User: What is the target?

Reply: It is a GYD domain-containing protein from Chloroflexota, possibly just one domain of it. The site is mostly helical, with adjoining loops.

User: The binder is a nanobody, and both chains are numbered sequentially.

Target: MPKYVTLFNFTSQGITEVKTSPGRMKAAKEGIEALGGTMTEFLVTMGRYDGVVSYELPDDETAAMFLLKTGALGFVSTETMRAFDVDEFEGITDKI

Starting design: QVQLVESGGGLVQAGGSLRLSCAASGRTDSIVAMGWFRQAPGKEREFVAAINLLYDKPYYADSVKGRFTISRDNAKNTVYLQMNSLKPEDTAVYYCAALDFYRDSYGNPQMEVYWGQGTQVTVSS

A model of the two together, with the target as the first chain:
């Protein structure tokens, strides 16, 4: 199943309503699960980014839809990367 | 508001089959996915199967792949779980879930997952 890493920052609205963000994080986990995926890690961070989310979704179209729909909520801005674990990456390098 | 009603649970012998149904009612036109989860006594709830309603694509947990089939009837806002080759370890309460992205009465976008009350499936050996 395709893996993704999303770095996020709270928007102005997101930080103004930060006390409700744990509930939105729970809803995002449940939403990923309802799409047949898994959230493997969710960390709130300090520094340049406000958090990092590692997750799996069945395909890129599902991931794009979820990212667009959640982005339209207006609480976070995101940078998303398609990711490969060490075994998956070894499979890629074995073919070049 | 979206309500989910599960049906079709019951007692069945190992190797048997059951078909679960989940009917969605209320504001259903913005639901993007529906799925099935299960919880056995003393265990955490686990994913079973889901269908992406926008792309008509099903997904399964490894433990049920090849035995269970999720399907839908768009006209009735209903999803089905055909469970074949049932095992005692499939015994659980099965919950339906729906992922909804809608606008509230103020026009603000919202994301919500709705849950049914569950239906008991018991597989005897």
């Amino acid at each position: 199943m395709p893996k993704y890493v999303t770095l996020f920052n709270f928007t102005s609205q997101g930080i103004t309503e930060v006390k409700t963000s744990p509930g939105r994080m729970k809803a995002a986990k449940e939403g990923i699960e309802a799409l047949g995926g898994t959230m493997t890690e969710f960390l709130v961070t300090m520094g340049r980014y406000d958090g990092v989310v590692s997750y799996e979704l069945p395909d890129d179209e599902t991931a794009a839809m979820f990212l667009l729909k959640t982005g339209a909520l207006g609480f976070v801005s995101t940078e998303t990367m398609r990711a490969f674990d060490v075994d998956e990456f070894e499979g890629i390098t074995d073919k070049i | 508001q979206v309500q989910l009603v599960e049906s079709g649970g019951g007692l069945v012998q190992a190797g048997g089959s059951l078909r679960l149904s989940c009917a969605a009612s209320g504001r259903t036109d913005s639901i993007v996915a529906m799925g099935w989860f299960r919880q056995a006594p003393g265990k955490e709830r686990e994913f079973v199967a889901a269908i992406n309603l926008l792309y008509d694509k099903p997904y399964y947990a490894d433990s049920v792949k090849g035995r269970f089939t999720i399907s839908r009837d768009n006209a009735k806002n209903t999803v089905y779980l055909q469970m074949n080759s049932l095992k005692p370890e499939d015994t659980a309460v099965y919950y339906c879930a729906a992922l909804d992205f809608y606008r509230d009465s103020y026009g603000n976008p919202q994301m919500e997952v709705y849950w049914g009350q569950g239906t008991q499936v018991t597989v005897s050996s």

What kind of evidence is there?

Reply: Every structure and outcome here is computed, and no binding measurements are involved.

User: What does L99D do in the binder's CDR3?

Reply: Leu99 rests against target Gly31 and Leu35. The substitution is predicted to be severely damaging, leaving no reliable pose. Burying a charge against this nonpolar helix surface is probably costly.

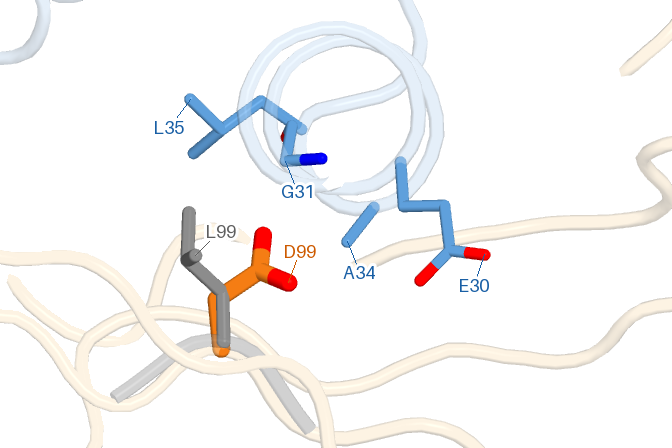
L99D near target Gly31 and Leu35, with the old side chain gray, the new one orange and target residues blue. Dashes in these pictures mark polar contacts in a single prediction; the discussion ignores those that don't recur across predictions.

User: And F101Q, in the same loop?

Reply: Phe101 lies against target Phe66, Lys69 and Thr70. The variant scores far below the start and cannot be placed with confidence. Polar glutamine likely makes a poor cover for this patch.

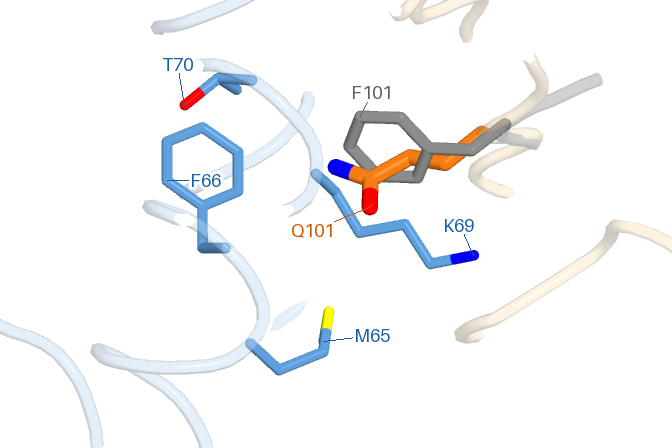
F101Q near target Phe66, Lys69 and Thr70.

User: How does A50L/Y55Q fare in CDR2?

Reply: Ala50 grazes target Ala34, Leu35 and Gly36, and Tyr55 meets target Glu61. Predicted affinity is much lower, with no dependable pose. Crowding at 50 or lost packing at 55 could be responsible.

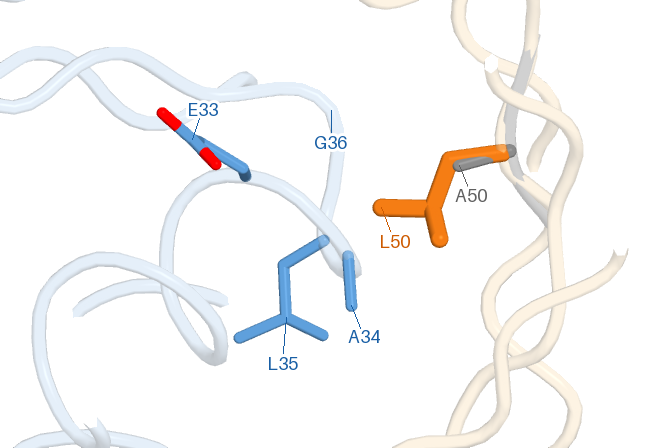
A50L near target Ala34, Leu35 and Gly36.

User: What about L99V/Q110F?

Reply: Leu99 covers target Gly31 and Leu35, while Gln110 brushes target Leu73. The pair underperforms in silico. Val99 touches target Ala34 instead, and Phe110 stays peripheral. Valine may be too short, though its effect is not isolated.

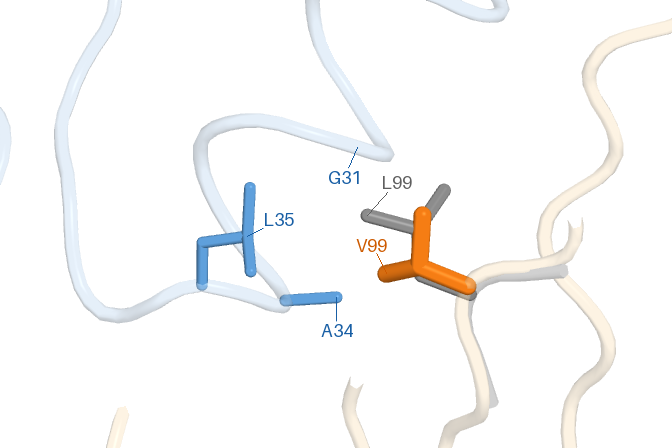
L99V near target Gly31, Ala34 and Leu35.

User: And Y55M/L99N?

Reply: These replace the residues on target Glu61 and on Gly31 and Leu35, respectively. They are predicted to weaken binding greatly, and no clear pose emerges. Asparagine may share aspartate's polarity problem, but methionine could contribute.

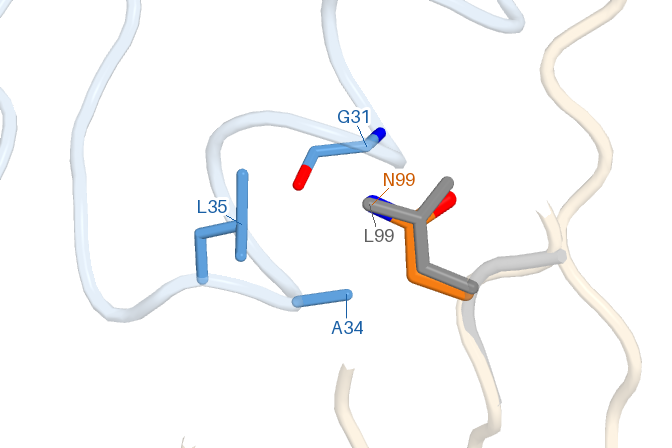
L99N near target Gly31, Ala34 and Leu35.

User: What happens with L99F/Q110H?

Reply: Again, Leu99 sits on target Gly31 and Leu35, and Gln110 skims Leu73. This pair scores above the start and becomes the best design so far. Phe99 keeps leucine's contacts and reaches target Phe66, which the binder's Phe101 and Met111 give up. His110 remains marginal. The ring may fill the space better, but neither substitution can be credited alone.

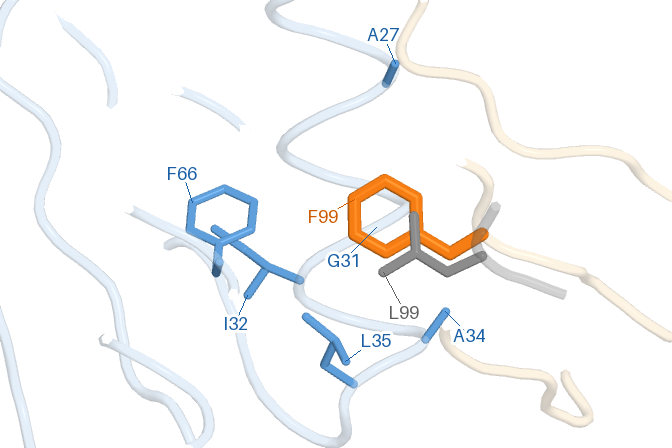
L99F near target Gly31, Leu35 and Phe66.

User: Building on that, Y55L?

Reply: Tyr55 now only grazes target Glu61. Leucine is predicted to be advantageous and is carried forward. It nestles against target Glu61 and Thr62, while the binder's Lys57 gains a salt bridge to Glu61 and its Tyr59 a hydrogen bond to Thr62. A smaller side chain may let CDR2 settle closer.

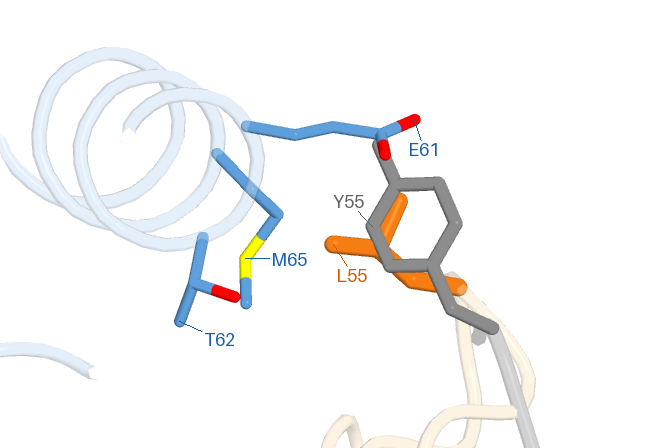
Y55L near target Glu61, Thr62 and Met65.

User: How about V32Q/L55N?

Reply: Val32, in CDR1, lightly touches target Lys69, and Leu55 lies on Glu61 and Thr62. The variant falls far below the best design so far in silico, without a trustworthy pose. Both substitutions make nonpolar side chains polar, and either could be the cause.

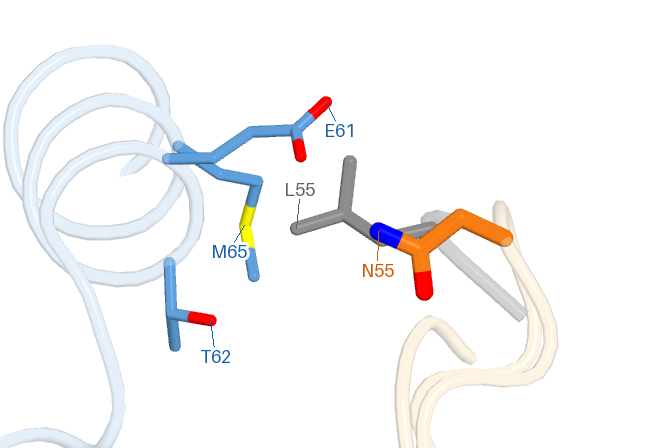
L55N near target Glu61, Thr62 and Met65.

User: And F99Y/F101W?

Reply: Phe99 contacts target Gly31, Leu35 and Phe66, and Phe101 contacts Lys69 and Leu73. The pair is predicted to be highly damaging, with no reliable placement. A buried hydroxyl or an oversized ring might explain it.

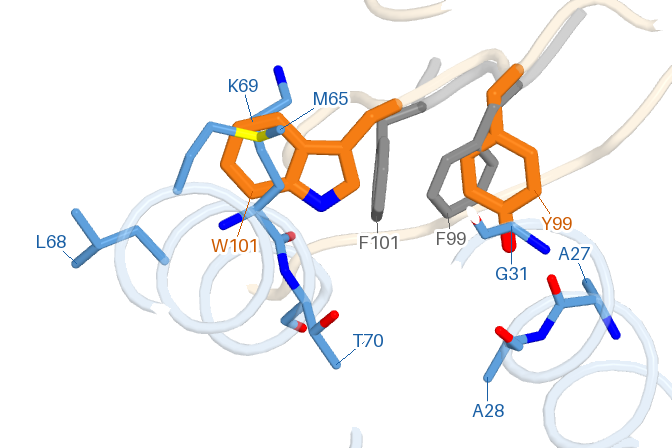
F99Y/F101W near target Ala28, Gly31, Lys69 and Thr70.

User: What does N108R/M111I do in CDR3?

Reply: Asn108 has no stable target contact, while Met111 lies among target Arg24, Ala27, Ala28 and Leu73. Predicted affinity is higher, so both substitutions join the best design so far. Arg108 leans on target Glu17, and Ile111 keeps methionine's partners and adds Phe75, although the binder's Tyr59 loses its hydrogen bond to Thr62. Snugger packing by branched isoleucine or a positive charge near Glu17 may help.

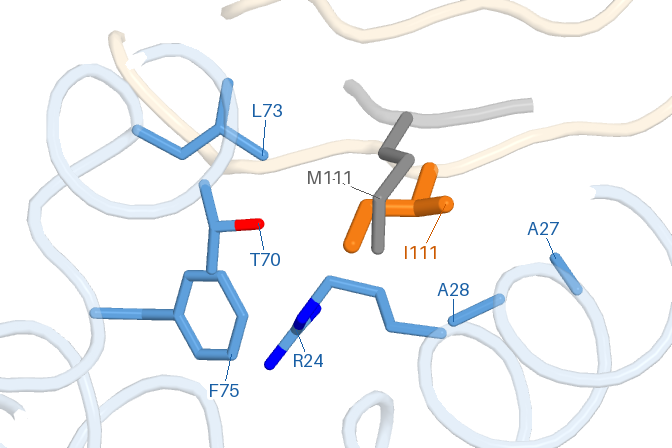
M111I near target Arg24, Ala27, Ala28, Leu73 and Phe75.

User: What about R108S/E112D?

Reply: Arg108 rests on target Glu17, and Glu112 skims Ala27. The pair is predicted to be tolerated, with little change, and is not kept. Ser108 hydrogen-bonds to Glu17, and Asp112 stays peripheral. Arginine therefore seems dispensable here.

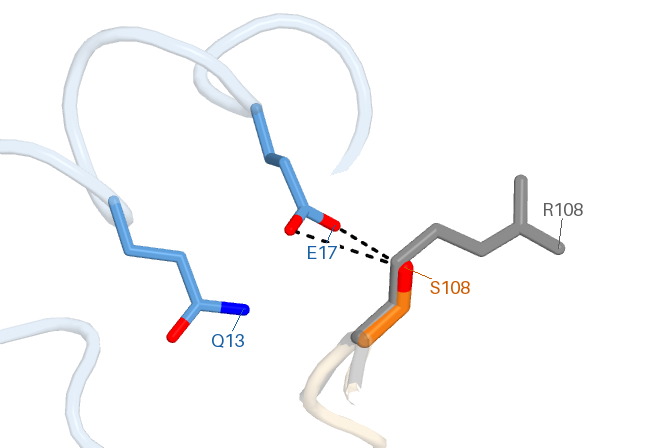
R108S near target Gln13 and Glu17.

User: And R103I/V113Q?

Reply: Arg103 hydrogen-bonds to target Gln13 and the backbone of Leu73, against which it also lies. Val113 meets target Ala27 and Glu30. The variant scores far lower, with no confident structure for the complex. Isoleucine's side chain cannot make those bonds, and glutamine may disturb valine's packing.

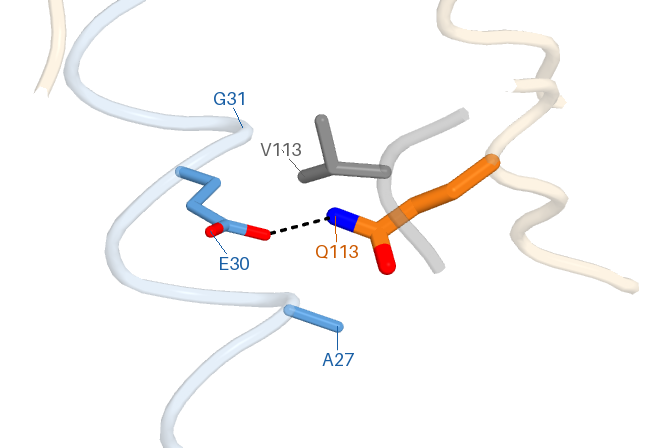
V113Q near target Ala27, Glu30 and Gly31.

User: How does Y102M/H110Y fare?

Reply: Tyr102 and His110 both brush target Leu73, and His110 also brushes Arg24. The pair is predicted to weaken binding sharply, leaving the pose unresolved. Such light contacts do not explain this result.

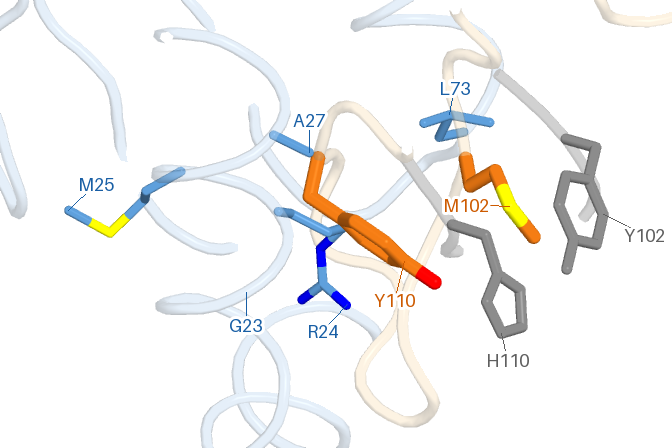
Y102M/H110Y near target Arg24, Ala27 and Leu73.

User: And I51P, in CDR2?

Reply: Ile51 hardly touches target Ala34. Proline badly underperforms in silico and gives no dependable pose. Since it restricts the backbone and lacks an amide hydrogen, it may distort the nanobody itself.

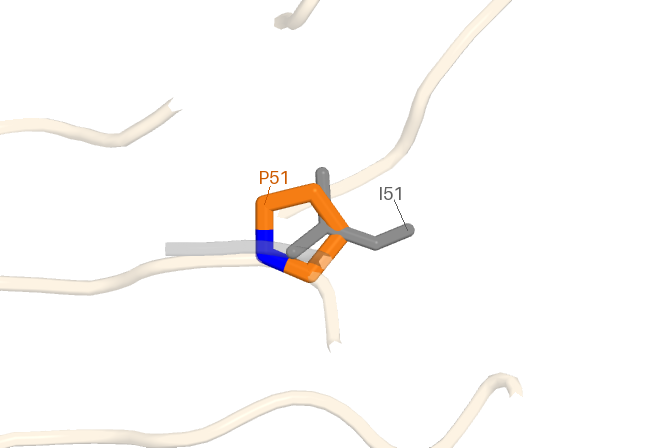
I51P, with no target residue close enough to be drawn.

User: What happens with P109I/I111N?

Reply: Pro109 sits against target Glu17, Arg24, Leu73 and Phe75, with a backbone hydrogen bond to Arg24. Ile111 shares much of that surface and covers Ala27 and Ala28. Predicted affinity is far lower, and no clear pose remains. The loop may need proline's rigidity, a nonpolar residue at 111, or both.

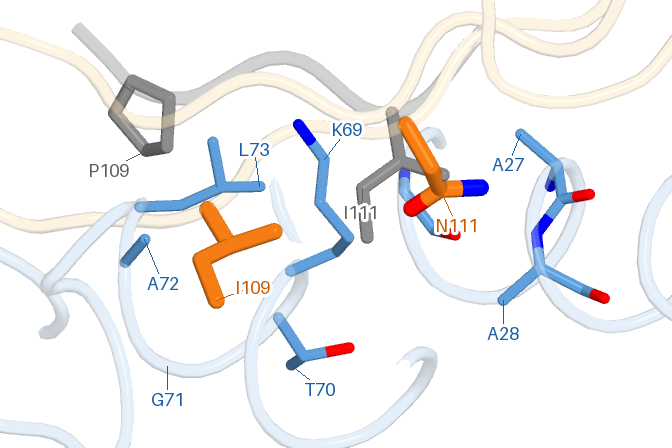
P109I/I111N near target Arg24, Ala27, Ala28 and Leu73.

User: And R103Y/I111P?

Reply: Arg103 bonds to target Gln13 and the Leu73 backbone, while Ile111 fills the hollow by Ala28, Leu73 and Phe75. This is predicted to be severely damaging, with no reliable placement. Tyrosine probably cannot reproduce arginine's bonds, and proline may bend the loop.

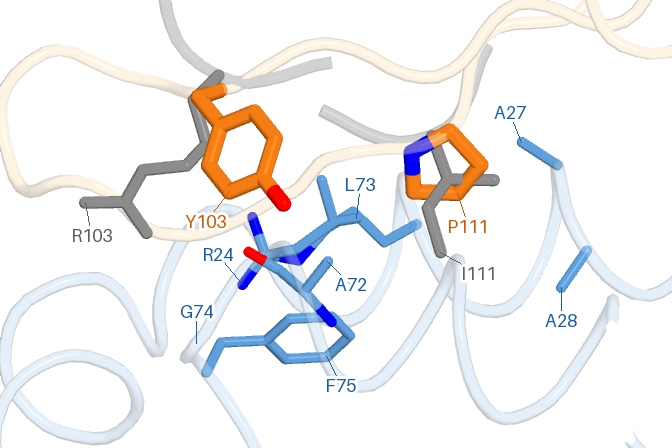
R103Y/I111P near target Arg24, Ala28, Leu73 and Phe75.

User: What about going back with F99L?

Reply: Phe99 now touches target Ala28, Gly31 and Leu35. Leucine scores level with the best design so far, which keeps phenylalanine. Leu99 retains Gly31 and Leu35, and nearby framework contacts shift. Either large hydrophobic residue seems to serve, so the earlier gain may not have come from the ring alone.

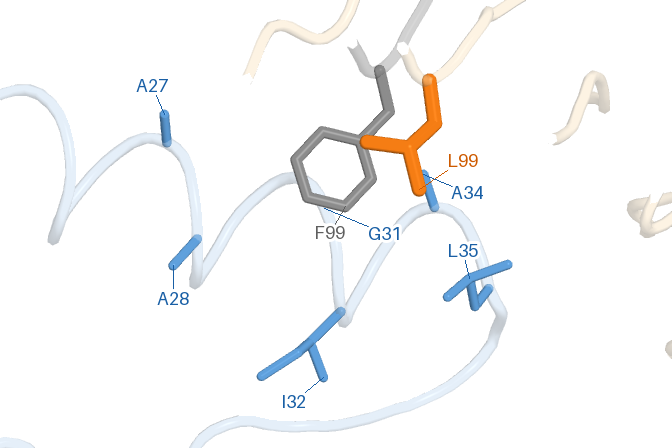
F99L near target Ala28, Gly31 and Leu35.

User: And F101M?

Reply: Phe101 now spans target Phe66, Lys69, Thr70 and Leu73. Methionine is predicted to be tolerated but brings no clear gain and is not adopted. It touches the same residues. Given the glutamine result, nonpolar bulk appears to matter more than aromaticity.

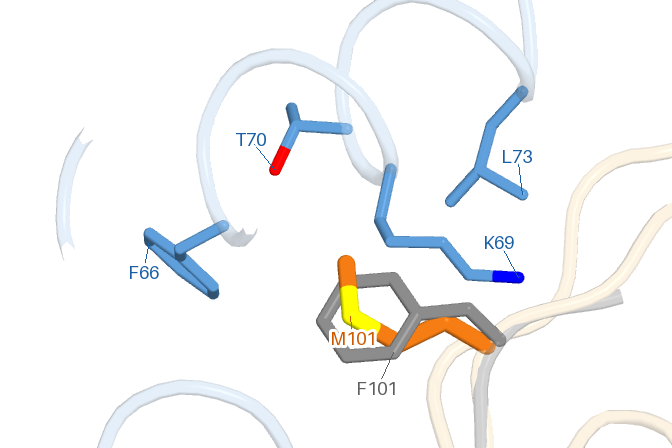
F101M near target Phe66, Lys69, Thr70 and Leu73.

User: How does L55R/I111A fare?

Reply: Leu55 lies on target Glu61 and Thr62, and Ile111 on Arg24, Ala27, Ala28, Leu73 and Phe75. The pair is predicted to weaken binding greatly, with no trustworthy pose. Alanine probably leaves a cavity, and arginine may fit poorly despite the nearby acid.

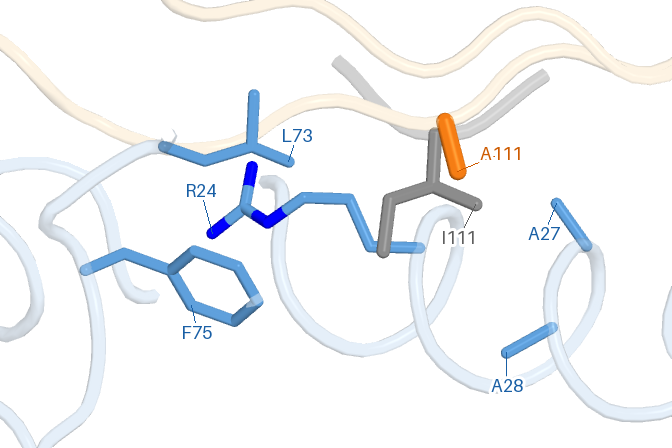
I111A near target Arg24, Ala27, Ala28, Leu73 and Phe75.

User: Which design is best overall?

Reply: The one carrying Y55L/L99F/N108R/Q110H/M111I. It scores far above the start, and its interface is predicted with confidence.

Final design: QVQLVESGGGLVQAGGSLRLSCAASGRTDSIVAMGWFRQAPGKEREFVAAINLLLDKPYYADSVKGRFTISRDNAKNTVYLQMNSLKPEDTAVYYCAAFDFYRDSYGRPHIEVYWGQGTQVTVSS

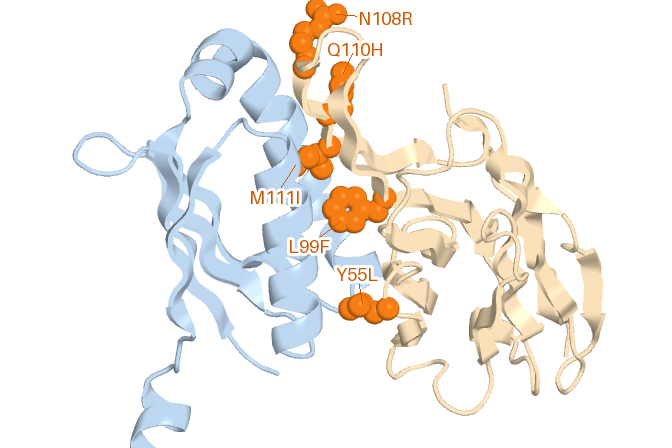
The final complex, with the target pale blue, the binder pale orange and side chains that differ from the start as orange spheres.

User: So what does this target want from a binder?

Reply: The predictions favor a nonpolar CDR3 face against the helices. That means phenylalanine or leucine at 99 over target Gly31 and Leu35, phenylalanine or methionine at 101 over Phe66 and Lys69, and isoleucine at 111 by Ala28, Leu73 and Phe75. In CDR2, they favor leucine at 55 against target Glu61 and Thr62.

Around that core, the model has the binder's Lys57 pairing with target Asp59 and Glu61, Arg45 with Glu30, Arg103 bonding to Gln13 and the Leu73 backbone, and Pro109 against Arg24, though none of these was changed alone. Position 108 accepts arginine or serine.

The predictions argue most directly against aspartate at 99, glutamine at 101 and proline at 51. Paired substitutions also suggest, less certainly, avoiding polar residues at 55, 111 and 113, shrinking 99 or 111, and going beyond phenylalanine's size at 99 and 101.